Q: The target is OhbA, a putative ortho-halobenzoate 1,2-dioxygenase beta-ISP protein from Archangiaceae, and the sequence may be one domain of it. The binder is a 66-residue minibinder. How does the starting design sit?
Target: MYDDPLETHQAAASLLYRYATSLDDGPLAHWPRCFTDEGHYRLIPRENFLQGVPVALLHCTSRAAMEERVKSLYRVQATVPYACRHLYTNVQVEQGSTGRVLVRANYAVYHAVDEGEVDLLSVGRLEAQVLLRPEPLFERMDVIFEMCRLSGTHVYPL
Starting binder: MKKHFELVAYRRKPDSGEVEIVSMQYIPLPESEVEAKAEEMKEHVLAKYPNEEFRNSIEFEVEELN

Predicted starting complex, target first:
């Protein structure tokens, strides 16, 4: 039961950190488990998001669809350790409709490259809706990138 | 009954031959709705790329998953 605004903020932020950990440290199969069954995920350019253009780099419309994306990634990339690191700032949590909160944050994702160098992979904002009960899960996550260097056919969730 | 589909818009770069994903969607749909959904995606993607040369290089595929 999340009646206290501080506890509510902490619950939503903890979910966000669990989400990021699954993407950064794996296993990637934990990423879909951060969502409700009918949860939606979009990796979308800021211009498209602001204009209401429904063209995203990656769009999954259910937890099961996210599981299918994970399976597809394993077929292509094998189990290679990912060296990505999400950084979040300005995490804001607002009351939404009953039992829900809206989450906004800025993000940067870096990745390690050969010989210990680190490059910026993506930067932007996230906007999410969290269902708090019985446990906090995303109903929607929009990753709204201002820059994204995911290349070719290797579209990885951020 | 819904099945999972992968809907992909991609292009093949003319210089390298490499495939570049423009948009991809993983979605559960009844089989009867797949064609309409794929056409909807095609319309939205093509509207974003008004340059005819670029637009003509974009290809669309639908794959049933599971």

A: In the model, the binder's second strand lies beside the target strand L57 to C60. Binder M24 and Y26 pair with it backbone to backbone, and I21 pairs with target G152. Y26 reaches the target helix, touching A65, E68 and R69, while I21 and V19 meet the loop around T153. The binder's helix sits over target loop residues P54 and V55, and its H4 and L65 lie near E68. The structures and binding effects here are all computed, not measured.

Q: Take M24A with P28E. What do those positions do first?

A: M24 covers target L58 and R69 and pairs with L57 and H59 through its backbone. P28 only grazes T61, S62 and A65. The design ranks worse, so the reference stays. A24 keeps the backbone pairing but loses both side-chain contacts, while E28 gains a hydrogen bond to S62. Lost nonpolar cover at 24 may be the cost, though the swaps came together.

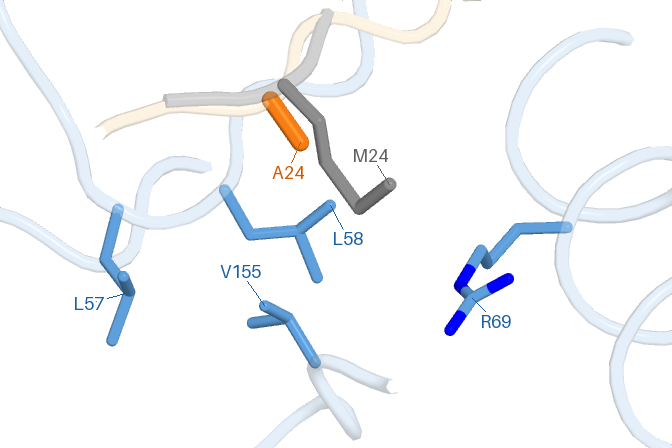
The M24A swap, with the old side chain gray, the new one orange, and target residues L57, L58, R69 and V155 blue. Dashes in these pictures mark polar contacts in a single prediction; only those that persist from model to model count as bonds in the text.

Q: And Y26N with H44D?

A: Y26 lies against target L58, C60, A65, E68 and R69, and hydrogen-bonds to R69 and S72. H44 rests on P54. The pair is disfavored by the calculation, and the reference is unchanged. N26 keeps only the backbone pairing with H59 and T61; D44 still touches P54. The small polar N probably covers too little here, but H44D can't be excluded as a contributor.

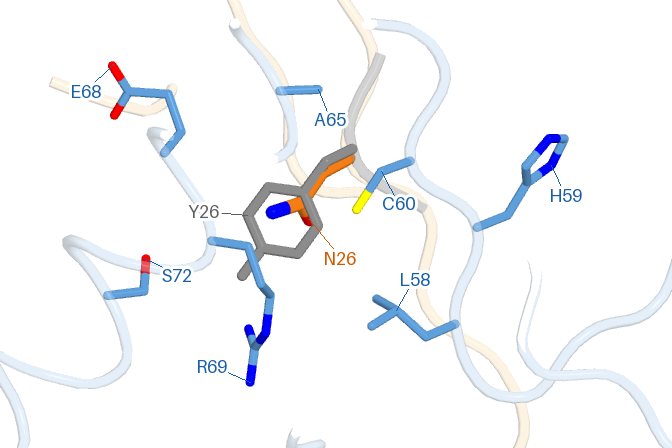
The Y26N swap beside target residues L58, H59, C60, A65, E68, R69 and S72.

Q: What about E20Q and V22L, on the same strand?

A: E20 comes only marginally near target G152, and V22 lightly meets A56 and L57. Predicted binding is about level with the reference, which stays. Q20 has no steady contact, and L22 adds only a light touch on V55. The I21 pairing with G152 disappears from the model, yet the ranking hardly moves; the contacts don't explain why.

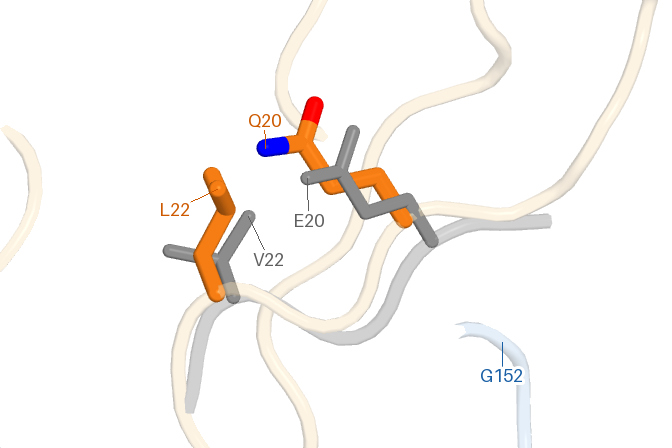
The E20Q and V22L swaps, with target residue G152.

Q: Now a single swap, L65D. What does L65 touch?

A: It rests against target E68, near the binder's C-terminus. The modelled interaction gets far weaker, so L65 stays in the reference. D65 still sits against E68, but now two negative charges are close together, and Y26 loses its hydrogen bond to S72. Charge repulsion is the likely reason.

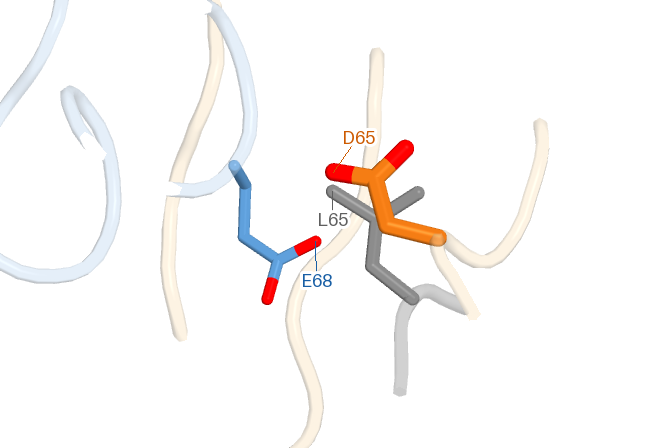
The L65D swap beside target residue E68.

Q: Q25T and N66Y?

A: Q25 lies on target H59, while N66 makes slight contact with E68 and K71. This design scores level with the reference and isn't carried forward. T25 still covers H59, and Y66 makes no more of E68 and K71 than N66 did. Similar contacts fit a similar ranking.

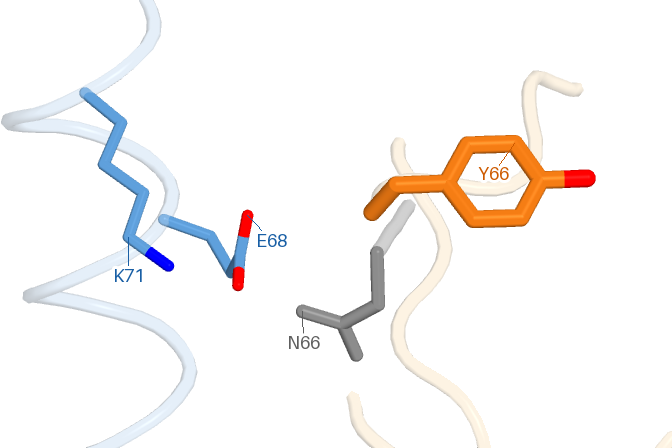
The N66Y swap, with target residues E68 and K71.

Q: S23A removes a hydroxyl. Was it in use?

A: Yes, the S23 side chain hydrogen-bonds to the backbone of target A56. Even so, predicted binding is essentially unchanged, and S23 remains in the reference. A23 lightly touches V55, A56 and L57, while M24 gains a backbone hydrogen bond with A56 and Q25 gains one to H59. Those new bonds may make up for the lost one.

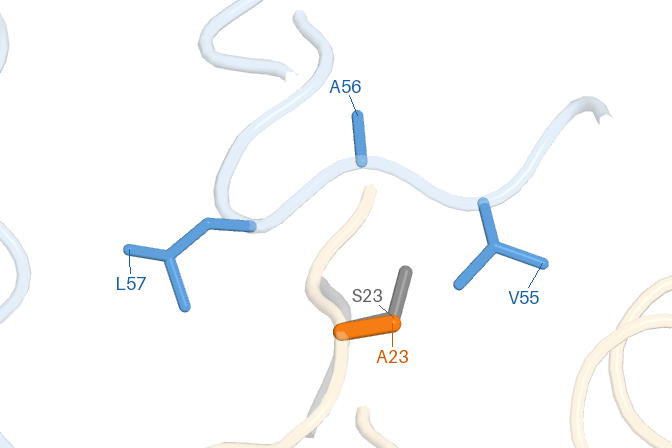
The S23A swap, with target residues V55, A56 and L57.

Q: Then Q25Y with I27L?

A: Q25 covers target H59 and I27 covers T61. The pair ranks far worse, and the reference holds. The binder is placed differently: Y25 now meets R149, L27 meets M147, and M24 loses L58. Larger side chains may not fit the original arrangement, but the two swaps can't be separated.

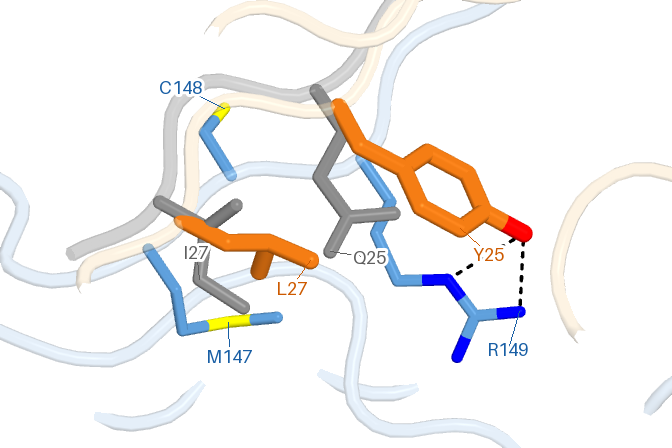
The Q25Y and I27L swaps, with the old binder laid onto the new pose and target residues M147, C148 and R149.

Q: K48S, on the helix?

A: K48 hydrogen-bonds to target N48 and lies against it. The calculation puts this design about even with the reference, which keeps K48. S48 has only light contact with V53 and V55. The lysine's hydrogen bond therefore seems to add little, perhaps because it is a polar contact exposed to water.

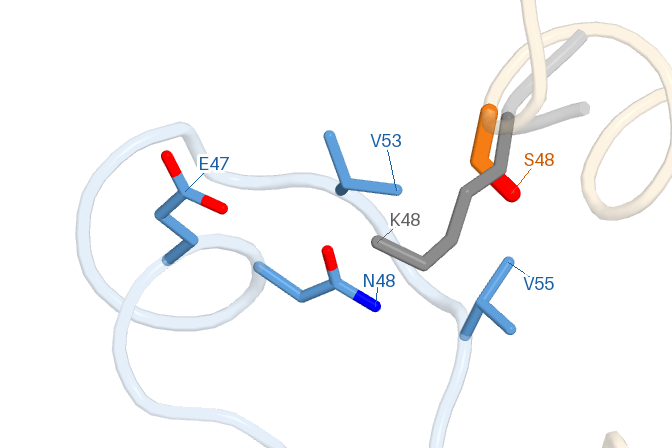
The K48S swap beside target residues E47, N48, V53 and V55.

Q: Next, I27T and H44N?

A: I27 lies on target T61, and H44 on P54. This design is favored by the calculation and becomes the reference, so T27 and N44 carry forward. T27 keeps its contact with T61 and adds a hydrogen bond to it; N44 still covers P54, and Q25 gains a hydrogen bond to H59. A polar partner for T61 is a plausible reason, though the pair shares the credit.

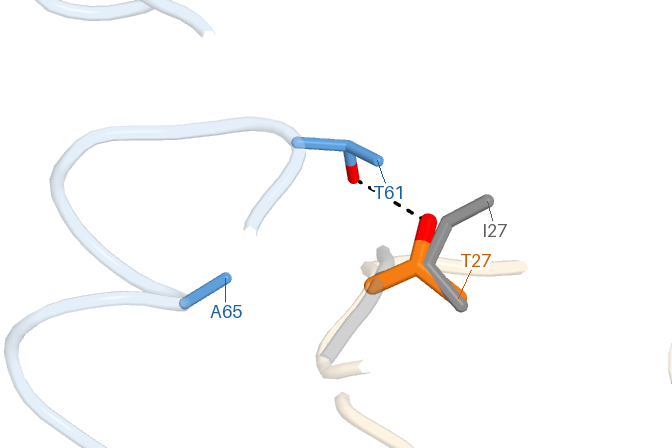
The I27T swap, with target residues T61 and A65.

Q: On that reference, V22L and N44H, which puts the histidine back?

A: V22 is only lightly in contact with target A56 and L57, and N44 lies on P54. The ranking barely changes, so V22 and N44 stay. L22 and H44 make the same contacts as the residues they replace. That suggests N or H serves about equally at 44, unless L22 masks a difference.

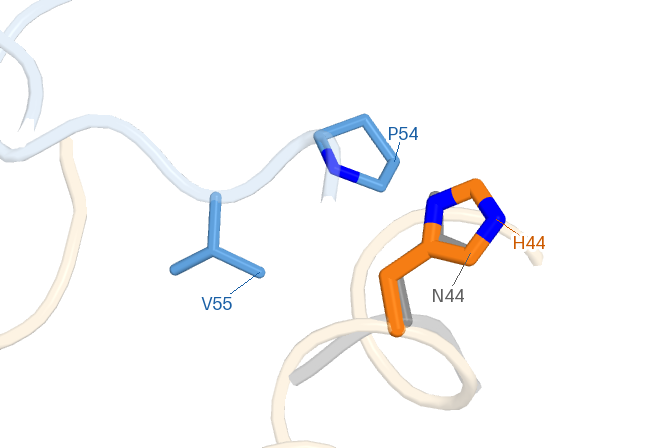
The N44H swap, with target residues P54 and V55.

Q: S23R tests a much larger side chain. What happens?

A: S23 hydrogen-bonds to the backbone of target A56. With R, the modelled interaction is far weaker, and the reference keeps S23. The prediction no longer places the binder reliably, so no new contacts can be read. A long, charged side chain may be too bulky where S and A are both tolerated.

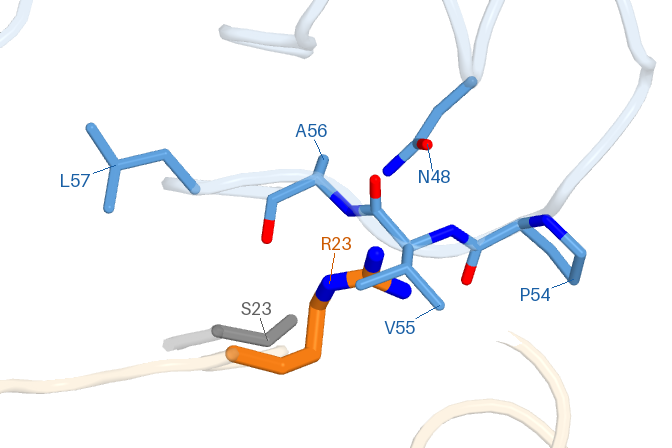
The S23R swap, with the variant laid onto the earlier design's pose and target residues N48, P54, V55, A56 and L57.

Q: I21G with P28M?

A: I21 covers target T153 and V155, and P28 touches S62. Predicted binding is much weaker, and the reference is kept. G21 pairs with the backbone of G152 but leaves T153 and V155, which M24 turns toward, giving up L58 and R69. M28 makes only faint contacts. Losing the nonpolar side chain at 21 is the likelier cause, though P28M came with it.

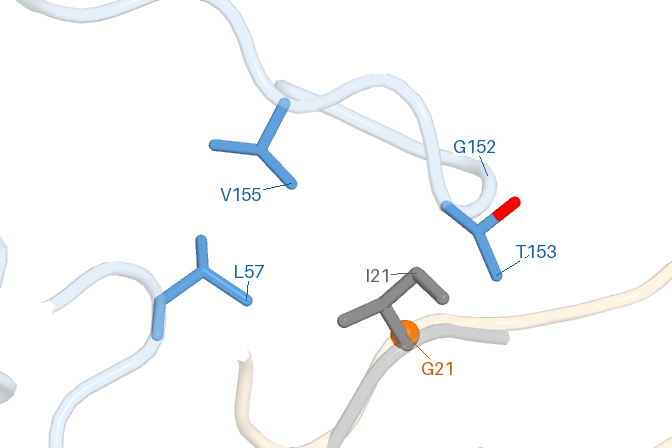
The I21G swap, with target residues L57, G152, T153 and V155.

Q: V19S and V22F?

A: V19 sits against target T153, while V22 has slight contact with A56 and L57. The pair scores far below the reference, so neither is adopted. The model gives no dependable placement for the binder. Smaller, more polar S19 and bulkier F22 could each be at fault, and nothing separates them.

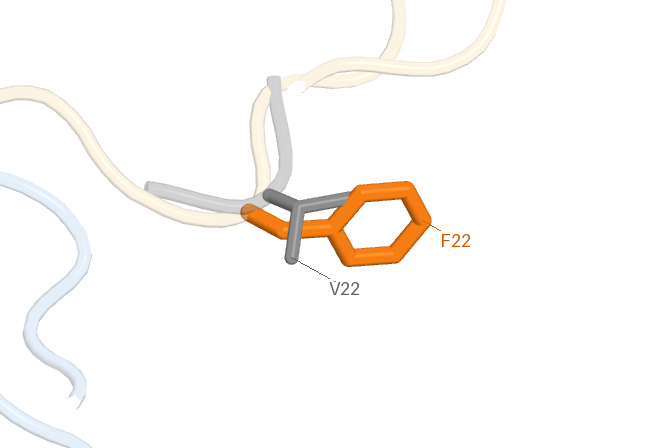
The V22F swap, with the variant laid onto the earlier design's pose and no target residue close enough to be drawn.

Q: Back to position 25, with Q25M alone?

A: In the reference, Q25 both covers target H59 and hydrogen-bonds to it. The M25 design ranks better and becomes the new reference. M25 still covers H59, without the hydrogen bond. Its nonpolar side chain may suit this contact more than the polar one did, enough to outweigh the lost bond.

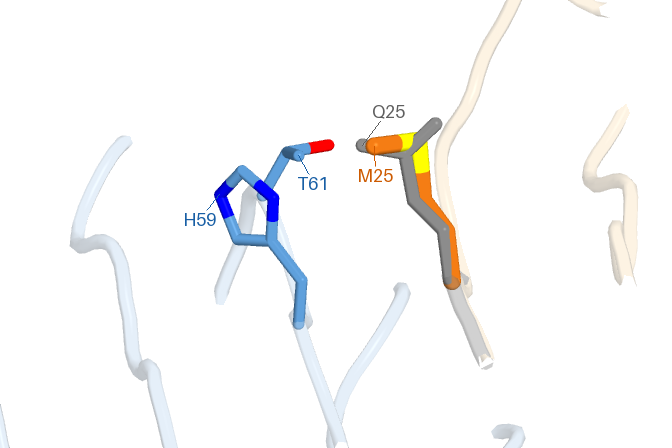
The Q25M swap, with target residues H59 and T61.

Q: M24T with L65F?

A: M24 covers target L58 and R69, and L65 covers E68. The design ranks worse, and both old residues stay. T24 hydrogen-bonds to the backbone of L57 but no longer covers L58 or R69. F65 still meets E68, while Y26 loses contact with E68 and its hydrogen bond to S72, and I21 loses its pairing with G152. The shorter side chain at 24 may be one cause, but F65 is another candidate.

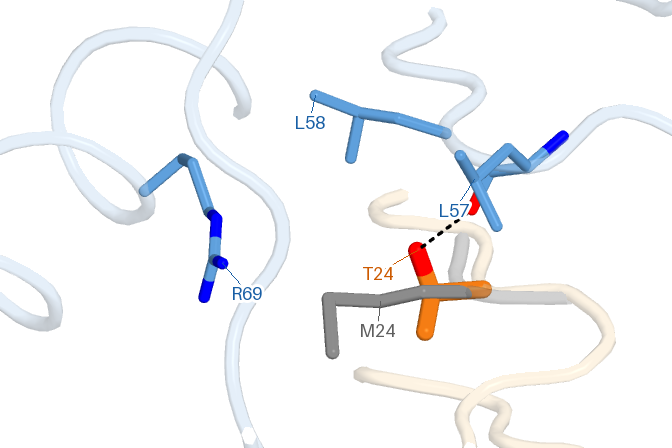
The M24T swap beside target residues L57, L58 and R69.

Q: P28V and K48V?

A: P28 touches target S62. K48 now forms a salt bridge with E47, hydrogen-bonds to N48 and lies on N48 and V53. Despite those polar bonds, the pair scores above the reference and replaces it. V48 rests on V55, and V28 lightly meets T61, S62, A64 and A65. H4 trades its contacts with A64 and A65 for a hydrogen bond to E68. Nonpolar contact between V48 and V55 may help, but the gain belongs to the pair.

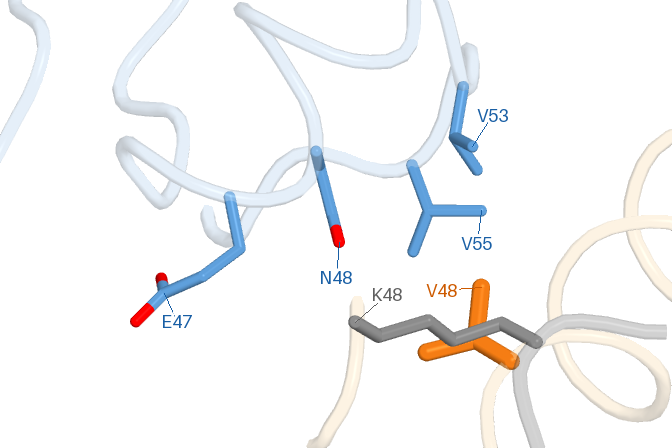
The K48V swap, with target residues E47, N48, V53 and V55.

Q: Now H4S, with Y26N again?

A: H4 hydrogen-bonds to target E68 and touches it; Y26 has its full set of contacts, including the hydrogen bonds to R69 and S72. This time predicted binding comes out about equal, and the reference stays. S4 still touches E68. N26 keeps A65 and a hydrogen bond to R69, but loses L58, C60 and E68. Binder E6 gains a salt bridge with R69, which may offset part of the loss.

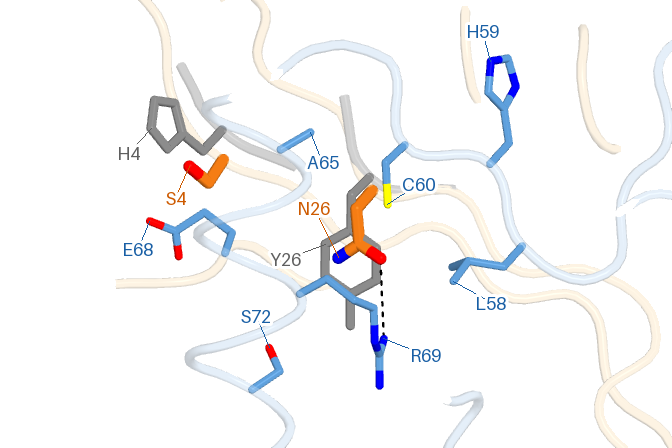
The H4S and Y26N swaps, with target residues L58, H59, C60, A65, E68, R69 and S72.

Q: V22T and L65V?

A: V22 lightly touches target A56 and L57, and L65 lies on E68. The design is disfavored by the calculation, leaving the reference as it was. T22 and V65 reach the same residues as before, so the listed contacts don't explain the drop, and the swaps can't be told apart.

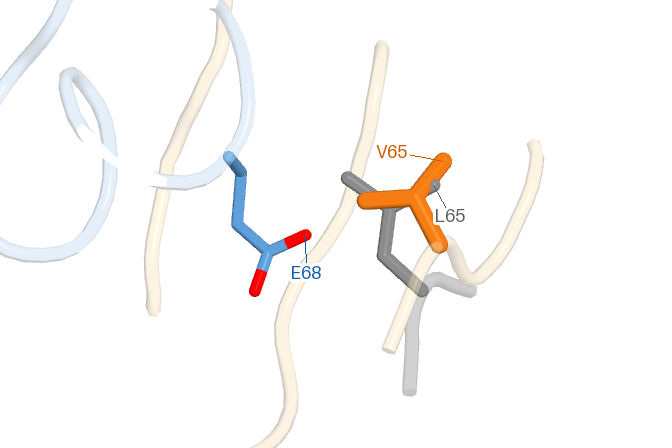
The L65V swap beside target residue E68.

Q: And I21Y with Y26F?

A: I21 covers target T153 and V155 and pairs with G152; Y26 makes its broad contacts and hydrogen bonds. Predicted binding is weaker, and the reference stands. Y21 still covers T153 and V155 but loses the G152 pairing. F26 keeps every contact except the hydrogen bonds to R69 and S72. Without its hydroxyl, F can't make those bonds, which may matter, though Y21 may share the blame.

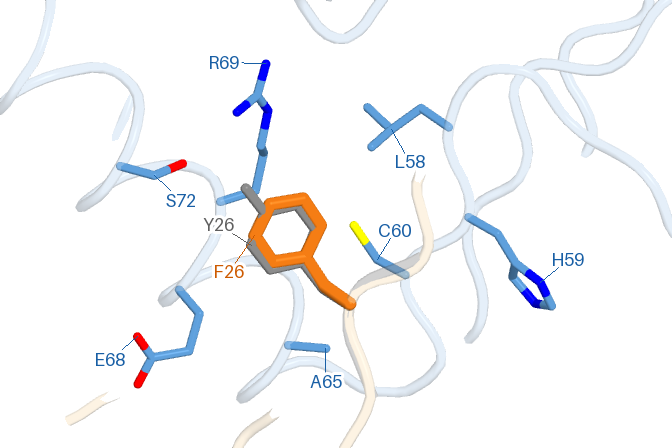
The Y26F swap, with target residues L58, H59, C60, A65, E68, R69 and S72.

Q: So which design is best overall?

A: The one that carries Q25M, I27T, P28V, H44N and K48V. It ranks far better than the start, and its modelled interface is confident. Whether it really binds is unknown.
Final binder: MKKHFELVAYRRKPDSGEVEIVSMMYTVLPESEVEAKAEEMKENVLAVYPNEEFRNSIEFEVEELN

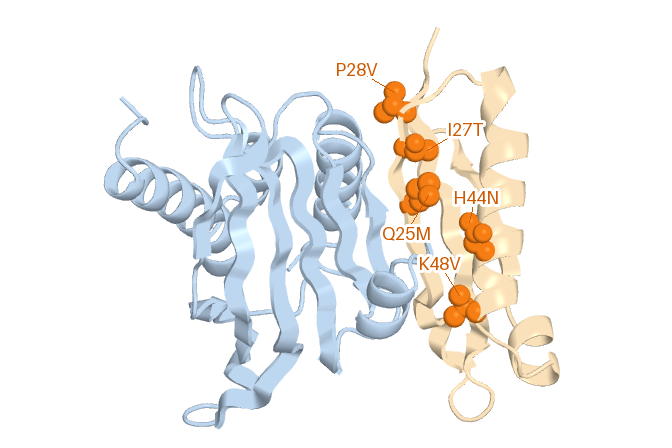
The whole final complex, with the target pale blue, the binder pale orange, and the side chains that differ from the start as orange spheres.

Q: What does this target want from a binder, then?

A: The predictions favor a strand paired with target L57 to T61, with side chains suited to each neighbor. At 24, a long nonpolar M covers L58 and R69; A and T both rank worse, each alongside another swap. At 21, I suits T153 and V155, with G and Y both worse in pairs. V19 is best kept, though its one test also changed V22.

At 26, Y offers both broad contact and hydrogen bonds to R69 and S72. F and N each rank worse in one pair, but N breaks even in another, so the preference isn't absolute. At 25, M over H59 is the clearest gain, since it was tested alone; T is neutral. T at 27 can hydrogen-bond to T61, and its gain is shared with N44.

On the helix, V at 48 against V55 looks better than a polar side chain, with the credit shared with V28. At 65, a nonpolar L beside E68 is favored. Avoid a negative charge there: D alone is far worse. Avoid a long, charged side chain at 23 as well, where S and A are about equal but R costs the model its reliable placement.